Student: The target is a glutamine amidotransferase from Methylacidiphilum, with this sequence: MIKKVYCWIRDKDKQYFEKLNQLANTYSIQLLNIREHRQEVISKLYPIPSPKEYDGLLLTGGEDISREYQEQYSNIDGEDPSQIISPNFQRDKWEFALLEQTLDKGKPVLCICRGIQLLNIFLGGSLSLNISGHNEPIFYDQNLQELTVEKNATFQFQAVNSSHHQAIKRIAEGLSIEARAKYDGIIEQVRLKSYPFCIGVQYHPERDLVYYGPVFQAFFKAL

The starting design is an 83-residue minibinder: NEEEEREKEDVKLTFEALLAYAEAALERYPELATDEYKDEIRKLREFIESLKAGKKASLKELWMILFEHDMKLKKMIREVQRQ

Computed backbone of the complex, before any changes:
Amino acid sequence: MIKKVYCWIRDKDKQYFEKLNQLANTYSIQLLNIREHRQEVISKLYPIPSPKEYDGLLLTGGEDISREYQEQYSNIDGEDPSQIISPNFQRDKWEFALLEQTLDKGKPVLCICRGIQLLNIFLGGSLSLNISGHNEPIFYDQNLQELTVEKNATFQFQAVNSSHHQAIKRIAEGLSIEARAKYDGIIEQVRLKSYPFCIGVQYHPERDLVYYGPVFQAFFKAL
Amino acid sequence: NEEEEREKEDVKLTFEALLAYAEAALERYPELATDEYKDEIRKLREFIESLKAGKKASLKELWMILFEHDMKLKKMIREVQRQ
């Protein structure tokens, strides 16, 4: 039986997620790009109770989360909303709705970059809207950002890549911190407490499937 | 542009999905039959009909109007579901 995972894949990220989908297929999993399944996804934004429709959610990197959606679930904690760059209201609406449904049904969720931030906001946490030191080109595709990792963390990477200008500011009470950037303490990995599988990472494991294999193996095995 | 026109179709379909959901919720949870909830459904329905009649609106306007209706309706539905 083929398991279905929804994810929003931007055109510029397709090369990474095409390779990831090939790996997923070996686990009998298919990644479904939300942007290519628009009417099917719209029909799921407001679910009527029914049999299972999909098996997991992958929240990918991308646009800053709109002020409106941050304020619907939390607040901006005195941050400057002019630091929010090019928000995508459609993507926000769809990903927040799908996250709510997926979590309500106990299904697996993996959150990457923007995705860890969206998870934190959904659960009542907040973001720093413009940080420095995490968007330097040398770190985009090289695993040079050292982490401090908790002993019980789901993944034990000592160094990871980095490509983001926002980060978790106030973590939601439902999340456990699993790793932080060594130099400035920016939260880099979280786990949803008391839930089968919901893991967020601030880094980009999709950019190196060999090094980050454990991330995707754990997600696929949880489906 | 073409992407913008697809997004306008998406948001219009999403308005219709929200209305159908809100009407189904009213059927399932009779406690929702308040003046406030019915008024919100009426406003949403009227706006959808105005779009079908040719009312012009930008993408930003459409998403913001949807956001406000969605927020109000979901709040009332959640309050009933969690009792």

How does it sit on the target?

Tutor: All structures and binding effects here are computed estimates that experiments would have to confirm. From the binder's first helix, Asp10 forms a salt bridge with target Arg38, Leu13 rests against target Gln39 and Ile42, and Ala17, Leu18 and Tyr21 gather around target Tyr46, in a loop. From its third helix, Trp63, Met64 and Phe67 cover a helical patch including target Glu68, Tyr69 and Phe89, while Asp70 pairs with target Lys93.

Student: What does L18V/L66W do?

Tutor: It ranks far worse than the start. Binder Leu18 lies against target Tyr46, which Leu66 only grazes. Valine shortens one side chain while tryptophan greatly enlarges the other, so either could spoil the fit, but the variant has no reliable placement to show how.

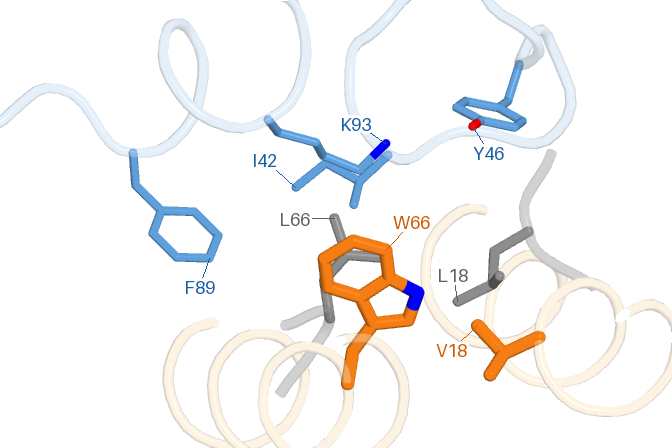
L18V/L66W is shown with old side chains in gray, new ones in orange, and target Ile42, Tyr46, Phe89 and Lys93 in blue. The close-ups each come from a single predicted structure, whose polar contacts are dashed; a bond that most other predictions lack is treated as absent in the text.

Student: And T14G/F67S?

Tutor: The calculation strongly disfavors it, and its contacts are uncertain. Serine removes the ring that binder Phe67 lays against target Glu68, Tyr69 and Gln72. Binder Thr14 hardly reaches the target, but glycine could loosen its helix, so either substitution may be responsible.

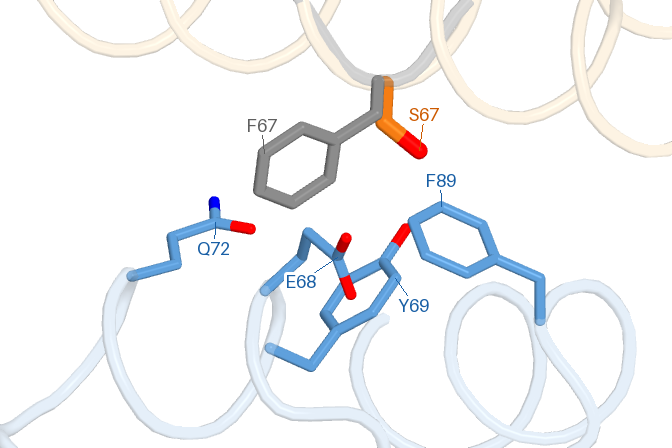
F67S is overlaid on the earlier pose beside target Glu68, Tyr69 and Gln72.

Student: How about A17G/L18R?

Tutor: It comes out far behind in the prediction. Both original binder residues touch target Tyr46. Losing a methyl group and adding a charge plausibly disrupts that nonpolar contact, though no dependable pose confirms it.

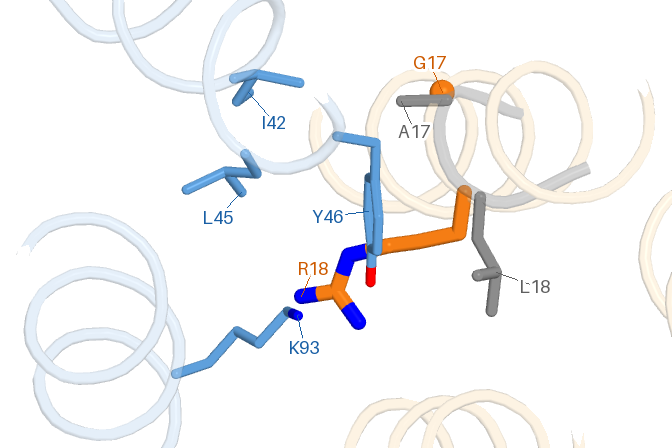
A17G/L18R is overlaid on the earlier pose near target Ile42, Leu45 and Tyr46.

Student: What happens with R6E/A17F?

Tutor: That design ranks much worse. Binder Arg6 sits against target Arg38, so glutamate would seem to relieve a repulsion. Phenylalanine, however, may be too large where binder Ala17 meets target Tyr46. The new arrangement is unresolved, and the effects cannot be separated.

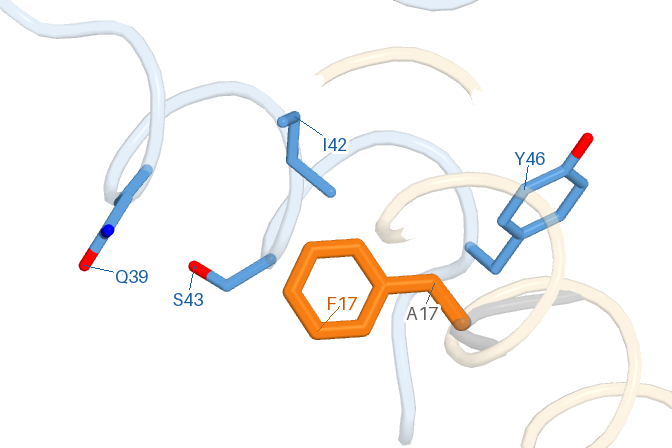
A17F is superimposed on the earlier pose beside target Ile42, Ser43 and Tyr46.

Student: And R6E/W63L/M64K?

Tutor: It is heavily disfavored, with no clear docking. Besides reversing the charge near target Arg38, it shrinks binder Trp63, which spans target Phe89, Gln90 and Lys93, and puts a charge where binder Met64 touches target Glu68 and Phe89. Lost hydrophobic coverage is a reasonable guess.

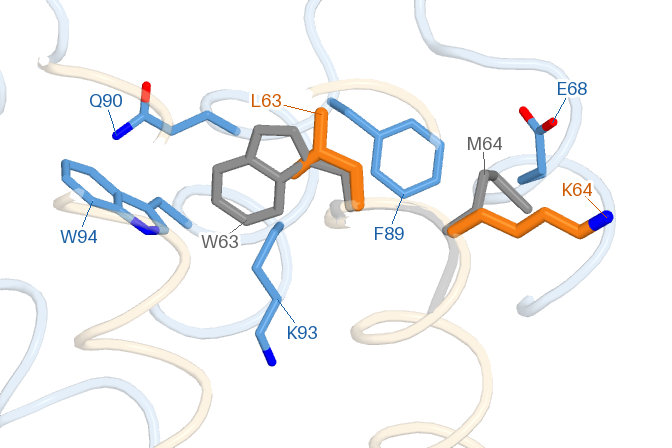
W63L/M64K is overlaid on the earlier pose near target Glu68, Phe89, Gln90 and Lys93.

Student: Where does E7A/F67W land?

Tutor: Far behind the start. Binder Glu7 only brushes target Gln90, whereas Phe67 is well engaged. Tryptophan's larger ring may not fit beside target Tyr69, although the variant's position is too uncertain to tell.

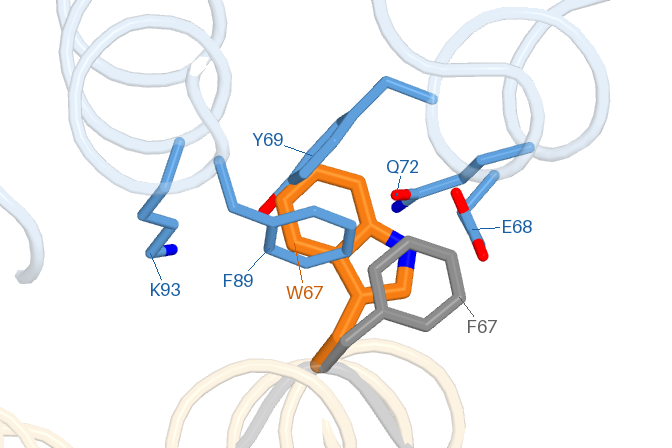
F67W is placed on the earlier pose beside target Glu68, Tyr69 and Gln72.

Student: What about A17H/M64L?

Tutor: This too ranks far worse, without a trustworthy pose. Histidine puts a polar ring where binder Ala17 meets target Tyr46, and branched leucine may follow target Glu68 and Phe89 less easily than flexible methionine.

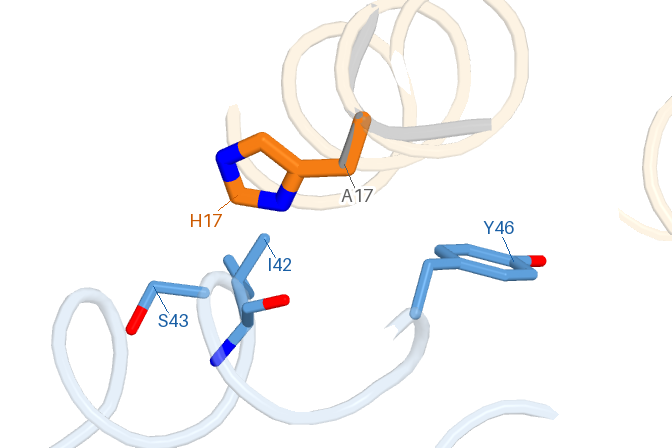
A17H is overlaid on the earlier pose near target Ile42, Ser43 and Tyr46.

Student: And R6E/E7Q/L13F?

Tutor: The calculation disfavors it by a wide margin. Two substitutions alter charge near target Arg38 and Gln90, and the third enlarges binder Leu13 against target Gln39 and Ile42. Crowding is possible, but the new contacts cannot be read reliably.

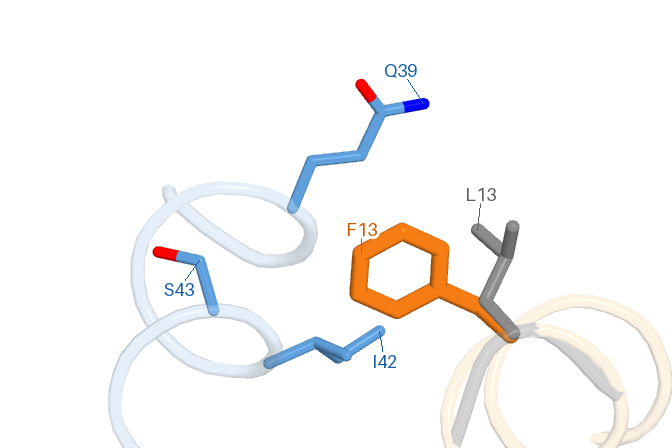
L13F is superimposed on the earlier pose beside target Gln39, Ile42 and Ser43.

Student: How does L18M/F67Y fare?

Tutor: It comes out far behind, so the start remains the working design. Methionine keeps the side chain facing target Tyr46 nonpolar, and tyrosine adds only a hydroxyl near target Tyr69. With no settled pose, the contacts do not explain so large a drop.

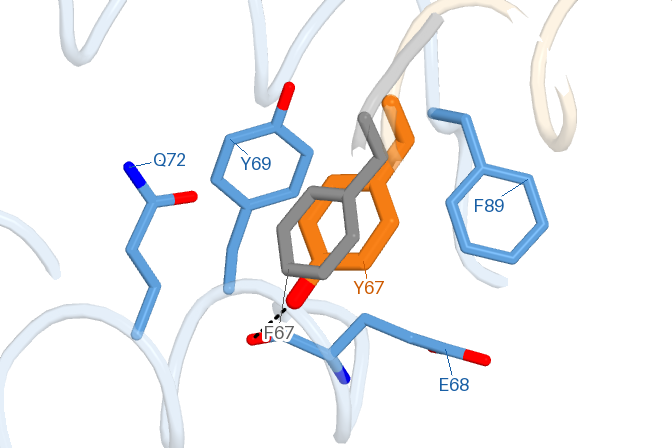
F67Y is shown with target Glu68, Tyr69, Gln72 and Phe89.

Student: What does K12F/D70E do?

Tutor: It ranks far better and becomes the working design. Like the aspartate, binder Glu70 hydrogen-bonds to target Tyr46, lies against it and forms a salt bridge with target Lys93, but it also packs along that lysine. Elsewhere, binder Lys60 meets target Phe89, binder Leu66 meets target Lys93, and binder Lys74 is no longer close to that like charge. Glutamate's extra methylene plausibly lets the helix settle better. Binder position 12 makes no lasting target contact before or after, but its phenylalanine could contribute indirectly.

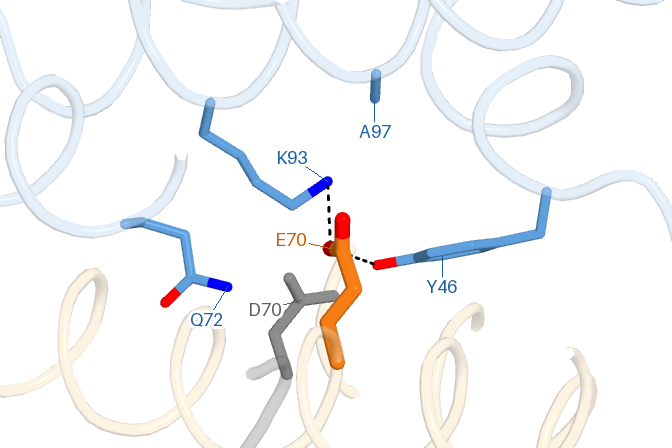
D70E is shown with target Tyr46, Gln72, Lys93 and Ala97.

Student: From there, what about R6F/F67K?

Tutor: It is strongly disfavored, and its placement is uncertain. Phenylalanine removes the positive charge beside target Arg38, but lysine replaces the binder ring resting on target Tyr69 and Gln72. Losing that ring may outweigh any electrostatic relief.

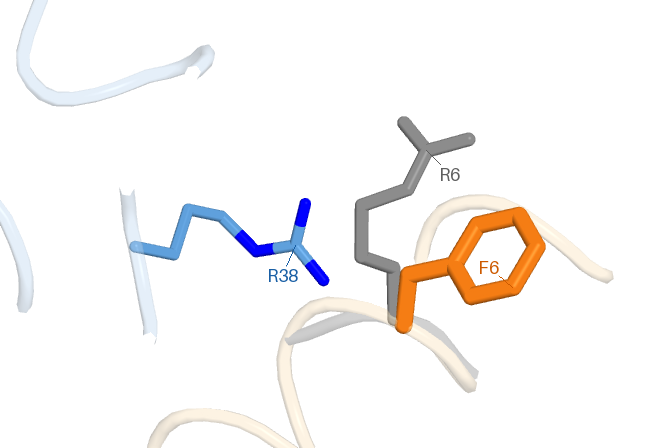
R6F is overlaid on the earlier pose beside target Arg38.

Student: And K8R/A20E/Q81M?

Tutor: That comes out ahead, and all three substitutions join the working design. Binder Ala20 scarcely reaches target Pro49, whereas the longer Glu20 lies against it, perhaps through its methylene groups. Binder Lys74 also gains contact with target Tyr46. Binder positions 8 and 81 have no consistent target contact in either form, so fuller coverage of the loop is a plausible cause, though it is not isolated.

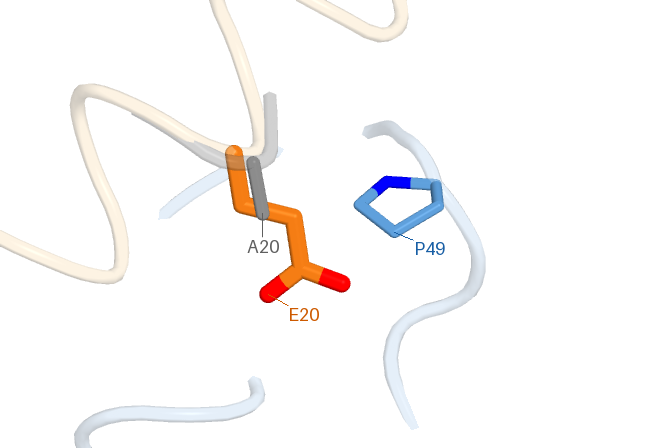
A20E is shown beside target Pro49.

Student: What happens with T14F/M64H?

Tutor: It ranks far worse. In the working design, binder Thr14 hydrogen-bonds to target Trp94, which a phenylalanine side chain cannot do. Histidine also brings a stiffer, more polar group to target Glu68 and Phe89. Both are possible causes, as no credible pose emerges.

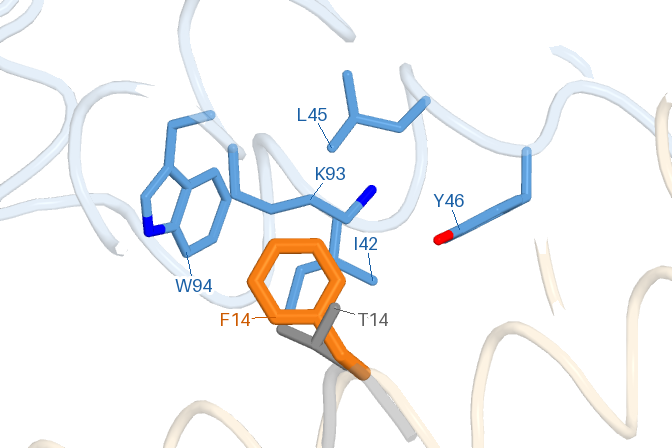
T14F is shown with target Ile42, Leu45, Tyr46 and Trp94.

Student: How about L18F/F67I?

Tutor: It ranks worse, so the working design stands. Binder Phe18 still touches target Tyr46, but Ile67 keeps only target Tyr69, losing Glu68 and Gln72. Binder Lys74 also loses its contact with target Tyr46. Isoleucine seems to cover this patch less fully than a flat ring, though the change at 18 may share the cost.

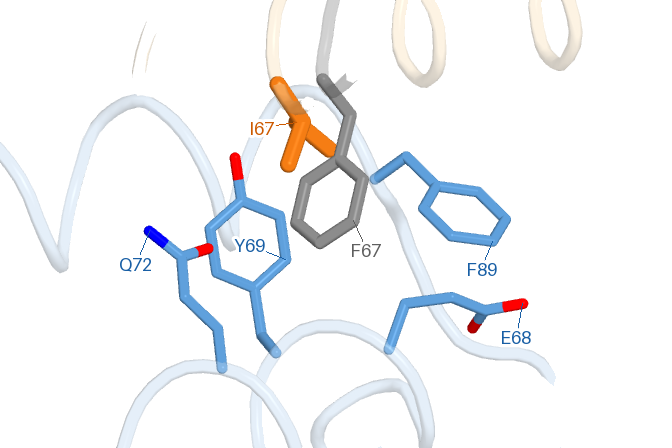
F67I is shown with target Glu68, Tyr69, Gln72 and Phe89.

Student: And D10Q/A17L/Y21W?

Tutor: The prediction puts it far behind, with its contacts unresolved. Glutamine lacks the charge that binder Asp10 offers target Arg38. The other substitutions enlarge binder Ala17, against target Tyr46, and binder Tyr21, which now lies along target Tyr46, Pro47 and Ile48. They may crowd the loop.

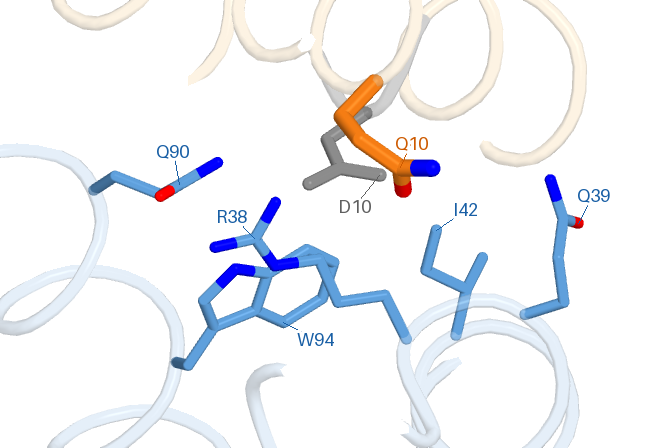
D10Q is shown with target Arg38, Gln90 and Trp94.

Student: What about R6E/D10S/W63Y?

Tutor: It is strongly disfavored. Binder Asp10 pairs with target Arg38, hydrogen-bonds to target Gln90 and touches target Trp94. Serine probably cannot maintain that network, even with a new glutamate nearby, and tyrosine offers target Phe89 less surface than tryptophan. There is no firm pose to check this against.

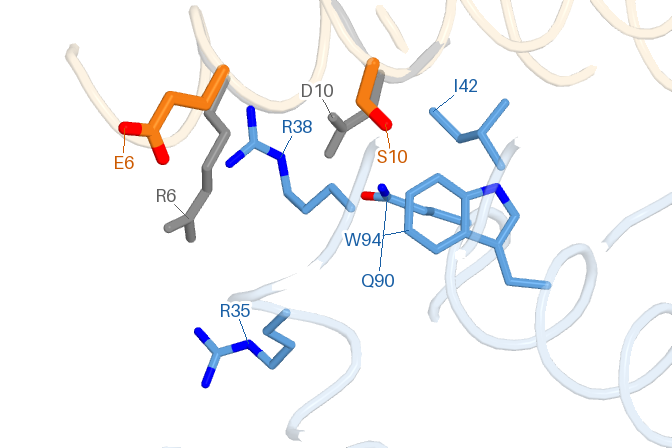
R6E/D10S is overlaid on the earlier pose near target Arg35, Arg38, Gln90 and Trp94.

Student: Which design is best overall?

Tutor: The one carrying K8R/K12F/A20E/D70E/Q81M, which ranks far better than the start and has a confidently predicted interface: NEEEEREREDVFLTFEALLEYAEAALERYPELATDEYKDEIRKLREFIESLKAGKKASLKELWMILFEHEMKLKKMIREVMRQ

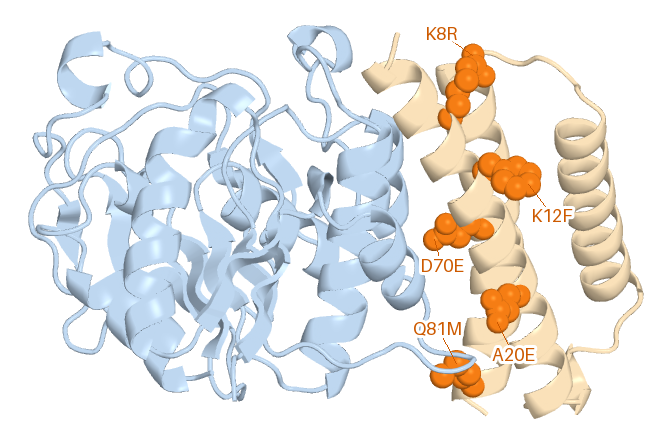
The whole complex shows the target in pale blue and the binder in pale orange, with side chains that differ from the start as orange spheres.

Student: So what does this target want from a binder?

Tutor: The predictions favor surrounding target Tyr46 with a small residue at binder position 17, leucine at 18 and tyrosine at 21, with glutamate at 20 reaching target Pro49. They favor acidic anchors too: binder Asp10 for target Arg38, and binder Glu70 for target Tyr46 and Lys93. Binder Thr14 adds a hydrogen bond to target Trp94, and binder Lys74 a salt bridge to target Glu100. Over target Tyr69 and Phe89, the preferred cover is the binder's broad Trp63, flexible Met64 and flat Phe67.

Designs that enlarge binder Ala17, neutralize Asp10 or replace Leu18, Trp63, Met64 or Phe67 all fall behind, as do those removing the apparent repulsion at Arg6. Since these substitutions always come with others, they are changes to be wary of, and their individual costs remain unknown.